# Side-chain replacements in a nanobody against ribonuclease VapC

The site on ribonuclease VapC from the Terrabacteria group posed a mixed chemical problem: a largely helical surface where leucines and alanines, which favor nonpolar cover, lay among charged residues that need water or polar partners. Everything said here about structures and binding comes from computational prediction, not measurement.

Target: MVVDTSALVAILKAEAEAAALLHCLGESRNSTIAMPTLLEVQMVMVSQVGDAGLVDLELLLSRAEIRPLAFDANHLRWALHGWHYYGKGRHRAGLNFGDCFSYGLAMALDRPLLFKGDDFSQTDVKVAVF

Starting nanobody: QVQLVESGGGLVQAGGSLRLSCAASGFTDDLFYMHWYRQAPGKEREWVAAISGGLGGTHYADSVKGRFTISRDNAKNTVYLQMNSLKPEDTAVYYCNVIILRPGRQVDEYWGQGTQVTVSA

This is the structural model for those sequences.
Amino acid sequence: MVVDTSALVAILKAEAEAAALLHCLGESRNSTIAMPTLLEVQMVMVSQVGDAGLVDLELLLSRAEIRPLAFDANHLRWALHGWHYYGKGRHRAGLNFGDCFSYGLAMALDRPLLFKGDDFSQTDVKVAVF
Amino acid sequence: QVQLVESGGGLVQAGGSLRLSCAASGFTDDLFYMHWYRQAPGKEREWVAAISGGLGGTHYADSVKGRFTISRDNAKNTVYLQMNSLKPEDTAVYYCNVIILRPGRQVDEYWGQGTQVTVSA
Repeated sequence: MVVDTSALVAILKAEAEAAALLHCLGESRNSTIAMPTLLEVQMVMVSQVGDAGLVDLELLLSRAEIRPLAFDANHLRWALHGWHYYGKGRHRAGLNFGDCFSYGLAMALDRPLLFKGDDFSQTDVKVAVF
Repeated sequence: QVQLVESGGGLVQAGGSLRLSCAASGFTDDLFYMHWYRQAPGKEREWVAAISGGLGGTHYADSVKGRFTISRDNAKNTVYLQMNSLKPEDTAVYYCNVIILRPGRQVDEYWGQGTQVTVSA
């Protein structure tokens, strides 16, 4: 499955959904994250908890076997599609810049997206149940 | 073997305070998350608060924000729940929980046996 920023941040910050998200990641053999999405997670963690957040993020990626993927032209075509049909100011799903990378990768790979919140559920992306 | 032992429950009047403890043993991993849950009679178990083992970040259910504080003493491997301004609706069995992410996508979850908190009007 493809992993969004919202799922990783919820785990790293011990939010209410963290246990369910961890169980879901433990059951997935082929979890991936777009490199731009990984940068967003890194920026959020450094901003909120400092450089120690990067250590826990690296450990989470390693133990959950989440593979970072380079964002290519095919992923980009799907990211643009996500903005056109579901983007902020265009649709109530309101996908922002960062969301489009997660959406684009999930659609390009035809894989469920793991996320927290309501935005992606109002799109045509496959939803990872947790 | 992972074990969690809760203590500190009891009977208290509304407006009072209690401090719950969860003594943890049997793990040394630095990627773990500890939680407090509660279950009132006839109700489903409810998440109350969480603390990250590594970062020390905390989160609270809306119903307890500003009244409850979760903290951890690493030297004793013990998690606390300081409960202030207690209300009758806080009456429940309180459970400690740990979830551990181990190498190879192994996720383990453990529960304590619970401690009763009763808040009288």

Numbering is sequential along each chain, not by an antibody scheme. Each trial made replacements in the nanobody baseline, the best design up to that point.

Trial 1. Asp29Tyr, Leu31Phe and Ser52Val were predicted to be harmful. Val52 gained contact with target Ala14, but neither new aromatic ring found a steady partner. Leu31 had rested against target Leu59 and Leu60, so losing that nonpolar contact may have contributed.

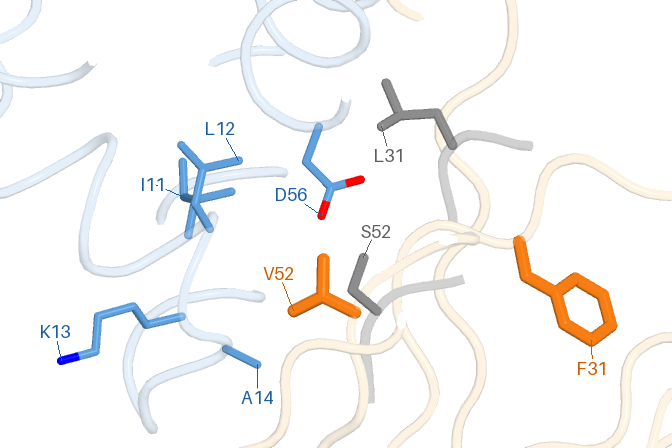
Leu31Phe and Ser52Val near target Leu12, Ala14 and Asp56, with the old binder laid onto the new pose (old side chains gray, new orange, target residues blue). The close-ups each come from a single predicted structure, whose polar contacts are dashed; only those that persist from model to model count as bonds in the text.

Trial 2. Leu101Ser and Arg105Tyr scored far below the baseline, and the binder could not be placed reliably. In CDR3, Leu101 had covered target Leu22, Leu60 and Arg63, while Arg105 had formed a salt bridge with target Glu65. Serine offers little nonpolar surface, and tyrosine lacks the positive charge.

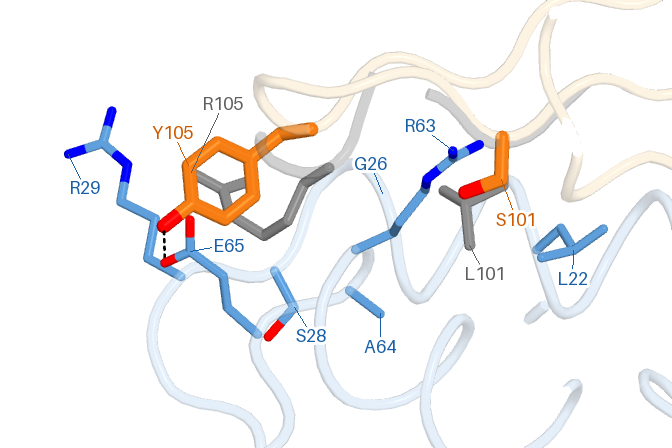
Arg105Tyr and Leu101Ser with target Leu22, Arg63 and Glu65.

Trial 3. The calculation strongly disfavored Leu101His, Pro103Thr and Arg105Ser, again leaving the pose uncertain. Besides the leucine and arginine, this variant gave up a proline that lay against target Arg63 and may have stiffened the loop.

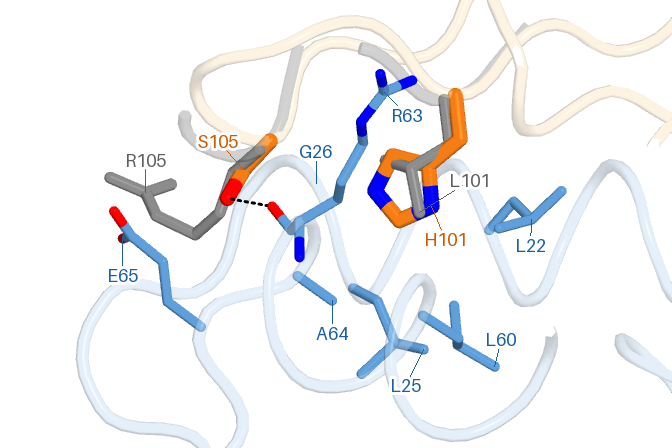
Arg105Ser and Leu101His with target Leu22, Leu60, Arg63 and Glu65.

Trial 4. Leu55Ser and Arg102Leu were predicted to be beneficial and became the baseline. In CDR2, Leu55 had lain across target Val49, Ala52, Gly53 and Asp56. Ser55 instead hydrogen-bonded to Asp56 and the backbone of Ala52 and Gly53, plausibly a better match for these polar groups. Position 102 still only grazed target Arg63, but removing its positive charge may have helped, and binder Asp29 gained a salt bridge to that arginine.

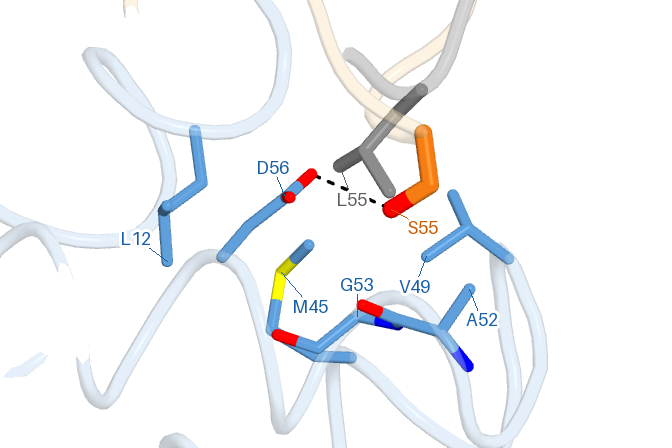
Leu55Ser with target Val49, Ala52, Gly53 and Asp56.

Trial 5. Leu101Glu and Pro103Gln were predicted to be highly deleterious, and no dependable pose emerged. Both original residues had contacted target Arg63. Glutamate might have paired with that arginine, but would also have brought charge toward target Leu22 and Leu60.

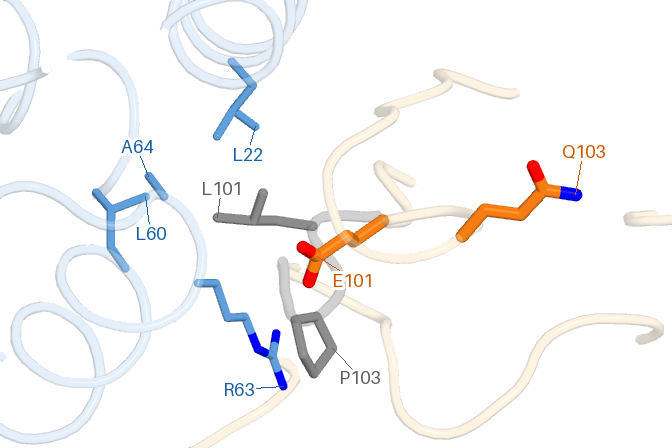
Leu101Glu and Pro103Gln with target Leu22, Leu60 and Arg63.

Trial 6. Tyr33Trp and Gly57Ala scored above the baseline and were carried forward. In CDR1, Trp33 kept the tyrosine's contacts with target Ile11, Ala14 and Leu22, lost Leu12, and added a hydrogen bond to the Ile11 backbone, presumably through its ring NH. Ala57 reached target Lys13, where glycine had made no steady contact. Either gain could have offset the loss of binder Leu101's contact with target Leu22.

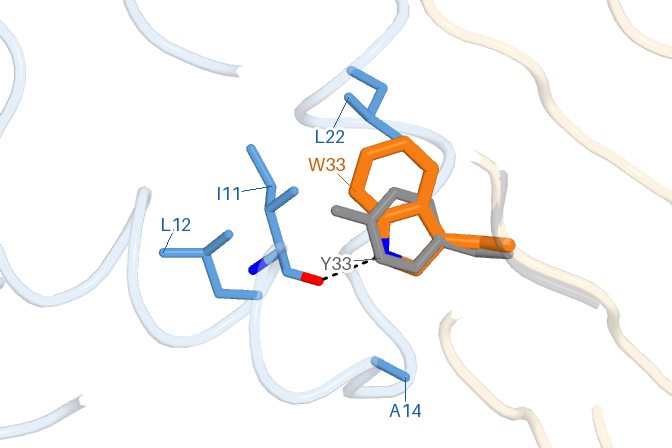
Tyr33Trp with target Ile11, Leu12, Ala14 and Leu22.

Trial 7. Ala50Ile and Leu101Tyr were strongly disfavored by the calculation. Tyr101 extended to target Leu22 and Ala64 and hydrogen-bonded to the Gly26 backbone. Ile50 retained contact with target Ala14, but binder Trp33 and His59 lost theirs, suggesting that the added bulk disturbed the fit elsewhere.

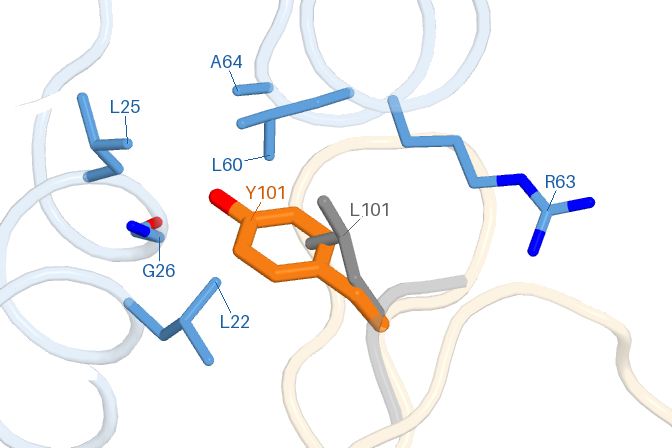
Leu101Tyr with target Leu22, Gly26, Leu60, Arg63 and Ala64.

Trial 8. Leu31Met, Ser52Leu and Ile99Val were predicted to be helpful and formed the next baseline. Met31 stayed against target Asp56, Leu59 and Leu60 but let go of Arg63. Leu52 settled against target Leu12 and Asp56, which serine had only brushed, and Val99 touched target Leu22 as well as Ala19. Better nonpolar coverage was a plausible shared explanation.

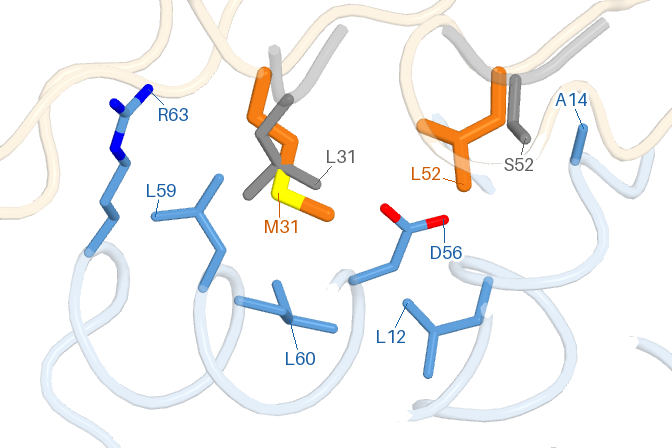
Leu31Met and Ser52Leu with target Leu12, Asp56, Leu59 and Leu60.

Trial 9. Asp30Thr and Leu102Tyr were predicted to be neutral, and the baseline stood. Position 30 traded a glancing contact with target Arg63 for one with Leu59, and position 102 remained marginal to Arg63, consistent with both lying at the interface rim.

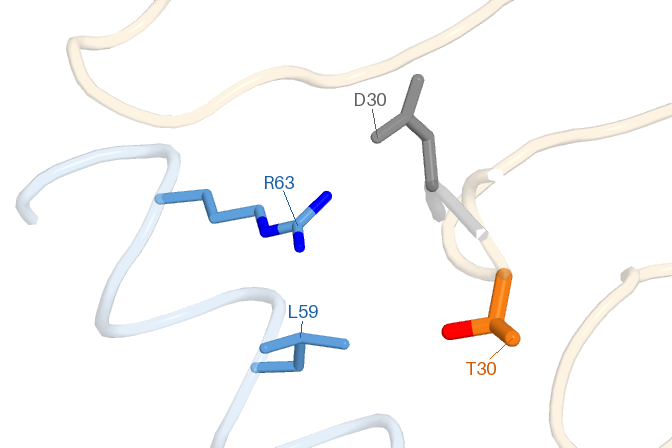
Asp30Thr with target Leu59 and Arg63.

Trial 10. With Thr58Ser and Leu101Trp, the design scored far below the baseline. Position 58 stayed peripheral, while Trp101 spread onto target Leu22, Leu25, Gly26 and Ala64. Binder His59 lost target Ala14, as in trial 7, but the contacts did little to explain so large a decline.

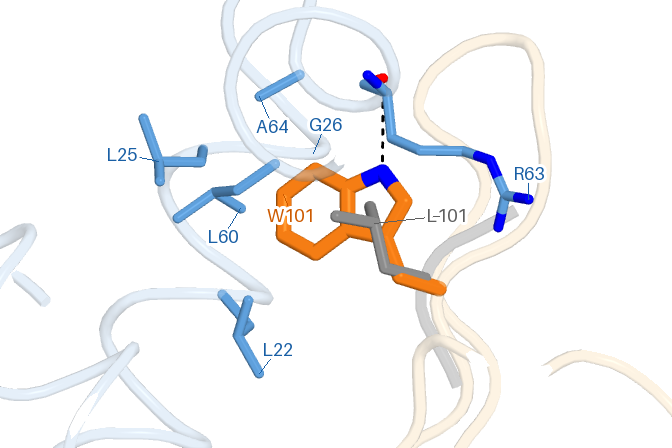
Leu101Trp with target Leu22, Leu25, Gly26, Leu60, Arg63 and Ala64.

Trial 11. Ser55Asp, Gly104Leu and Val107Glu were predicted to be very harmful, leaving the binder's placement unresolved. Ser55 had hydrogen-bonded to target Asp56, which an aspartate would likely repel. Val107 had covered target Leu22 and His23, a role ill suited to glutamate, while Gly104 had hardly met the target.

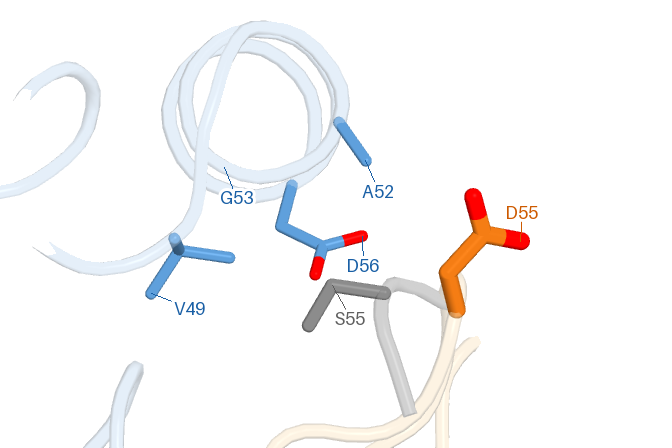
Ser55Asp near target Ala52, Gly53 and Asp56, with the variant laid onto the earlier design's pose.

Trial 12. Gly104Pro and Asp108Glu scored about level with the baseline and were not kept. Pro104 made firmer contact with target Glu65 than glycine had, while binder Arg105 lost touch with target Ser28. Position 108 had no steady partner before or after.

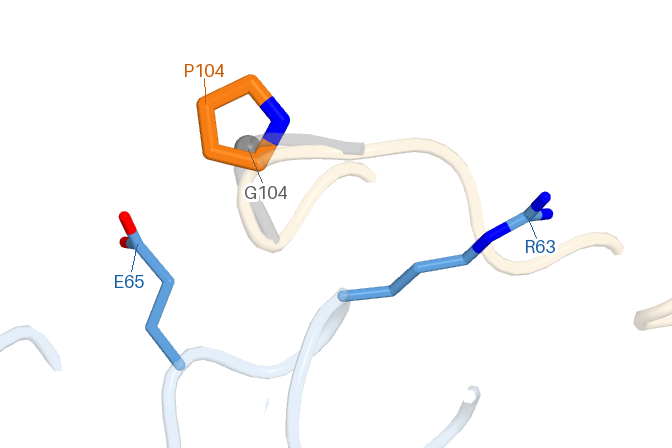
Gly104Pro with target Arg63 and Glu65.

Trial 13. Leu101Val and Arg105Ile were predicted to be strongly deleterious. The shorter Val101 touched target Leu22 but no longer reached Leu60. Ile105 lost the salt bridge to target Glu65 and the hydrogen bond to the Gly26 backbone. Both positions kept their backbone hydrogen bonds to target Arg63, which pointed to the side chains as the cause.

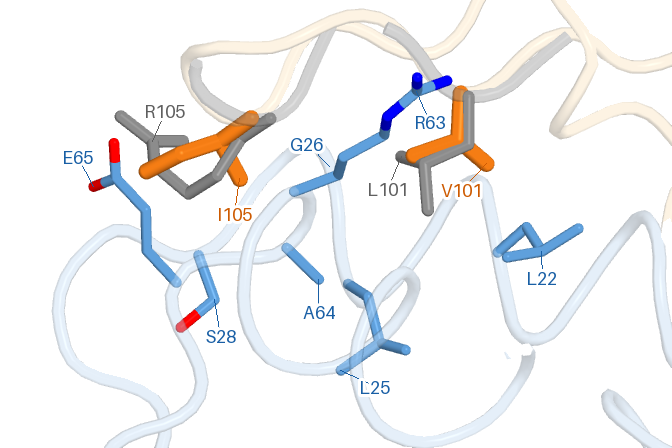
Arg105Ile and Leu101Val with target Leu22, Gly26, Leu60, Arg63 and Glu65.

Trial 14. The calculation heavily disfavored Arg105Tyr and Val107Met. Tyr105 removed a like-charge approach to target Arg29 and hydrogen-bonded to its backbone, but forfeited the Glu65 salt bridge. Met107 kept valine's partners, yet binder Val99 lost target Ala19 and Leu22, and binder Leu101 lost target Leu60, suggesting that CDR3 had shifted.

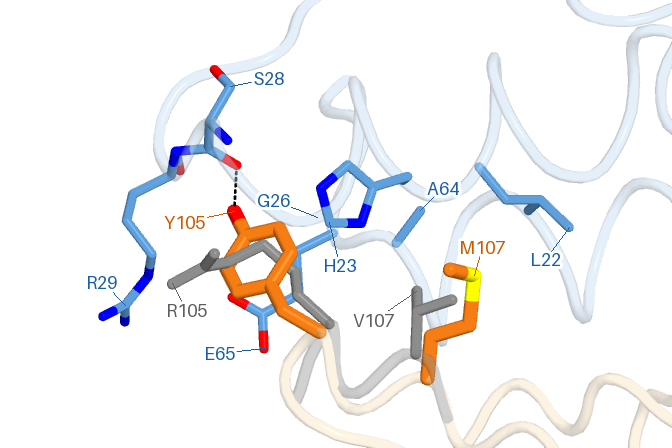
Arg105Tyr and Val107Met with target Leu22, His23, Arg29 and Glu65.

Trial 15. Leu101Asp and Leu102Asp scored far below the baseline and yielded no trustworthy pose. Leu101 had contacted target Leu60 and Arg63, whereas Leu102 was peripheral. Any attraction to the arginine apparently could not make up for the lost nonpolar cover.

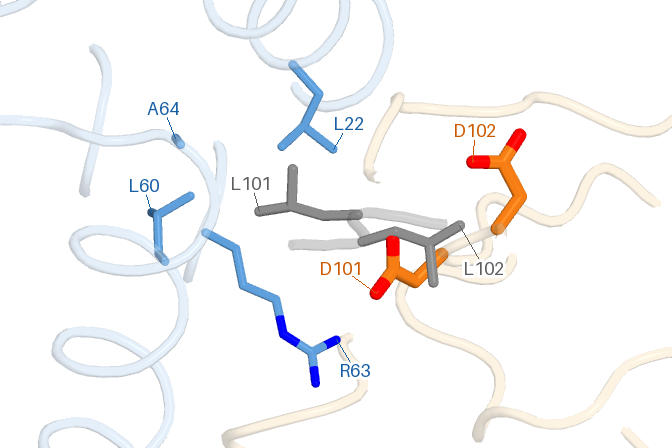
Leu101Asp and Leu102Asp near target Leu22, Leu60 and Arg63, with the variant laid onto the earlier design's pose.

Trial 16. Gly54Glu, Ser55Glu and Gly104Ser were predicted to be harmful. Neither glutamate held a steady contact, and Ser55's hydrogen bonds to target Asp56 disappeared, consistent with charge repulsion. Position 104 remained at the margin.

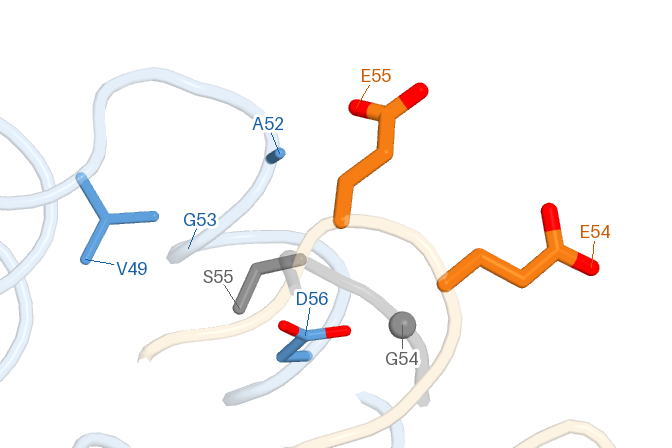
Ser55Glu and Gly54Glu with target Ala52, Gly53 and Asp56.

The best design overall came from trial 8 and carried Leu31Met, Tyr33Trp, Ser52Leu, Leu55Ser, Gly57Ala, Ile99Val and Arg102Leu. It scored far above the start, with a confidently predicted interface.

Final nanobody: QVQLVESGGGLVQAGGSLRLSCAASGFTDDMFWMHWYRQAPGKEREWVAAILGGSGATHYADSVKGRFTISRDNAKNTVYLQMNSLKPEDTAVYYCNVVILLPGRQVDEYWGQGTQVTVSA

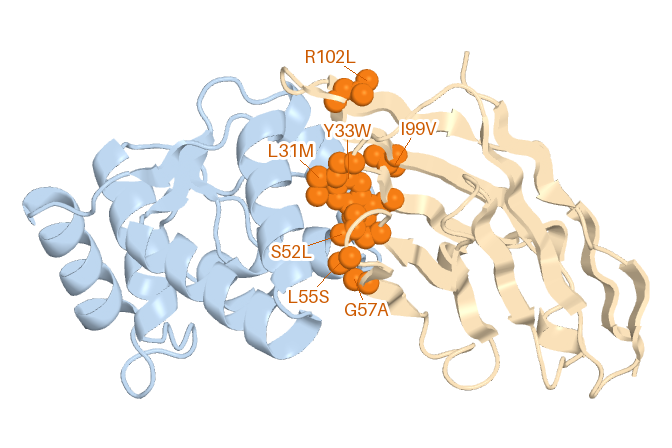
The final complex, with the target pale blue, the binder pale orange and side chains that differ from the start as orange spheres.

No replacement was tested alone, so the preferences of individual positions were inferred. The predictions favored nonpolar cover from binder Met31 on target Leu59 and Leu60, Leu52 on Leu12, and Val99 and Val107 around Leu22. They also favored Trp33, which combined such cover with a hydrogen bond to the target's Ile11 backbone. Small side chains suited the rest of CDR2: alanines at 50 and 57 against target Ala14 and Lys13, and a neutral hydrogen-bonding serine at 55 beside target Asp56.

In CDR3, the predictions favored a medium-sized aliphatic leucine at 101 against target Leu60 and Arg63, and a long, positive arginine at 105 paired with target Glu65. Every variant that altered either scored far lower, even when it added contacts. Binder positions 30, 102, 104 and 108 appeared more tolerant. The changes to avoid, by these calculations, were acidic side chains facing target Asp56 or the leucine patches, smaller, polar or aromatic residues at 101, and loss of the charge at 105.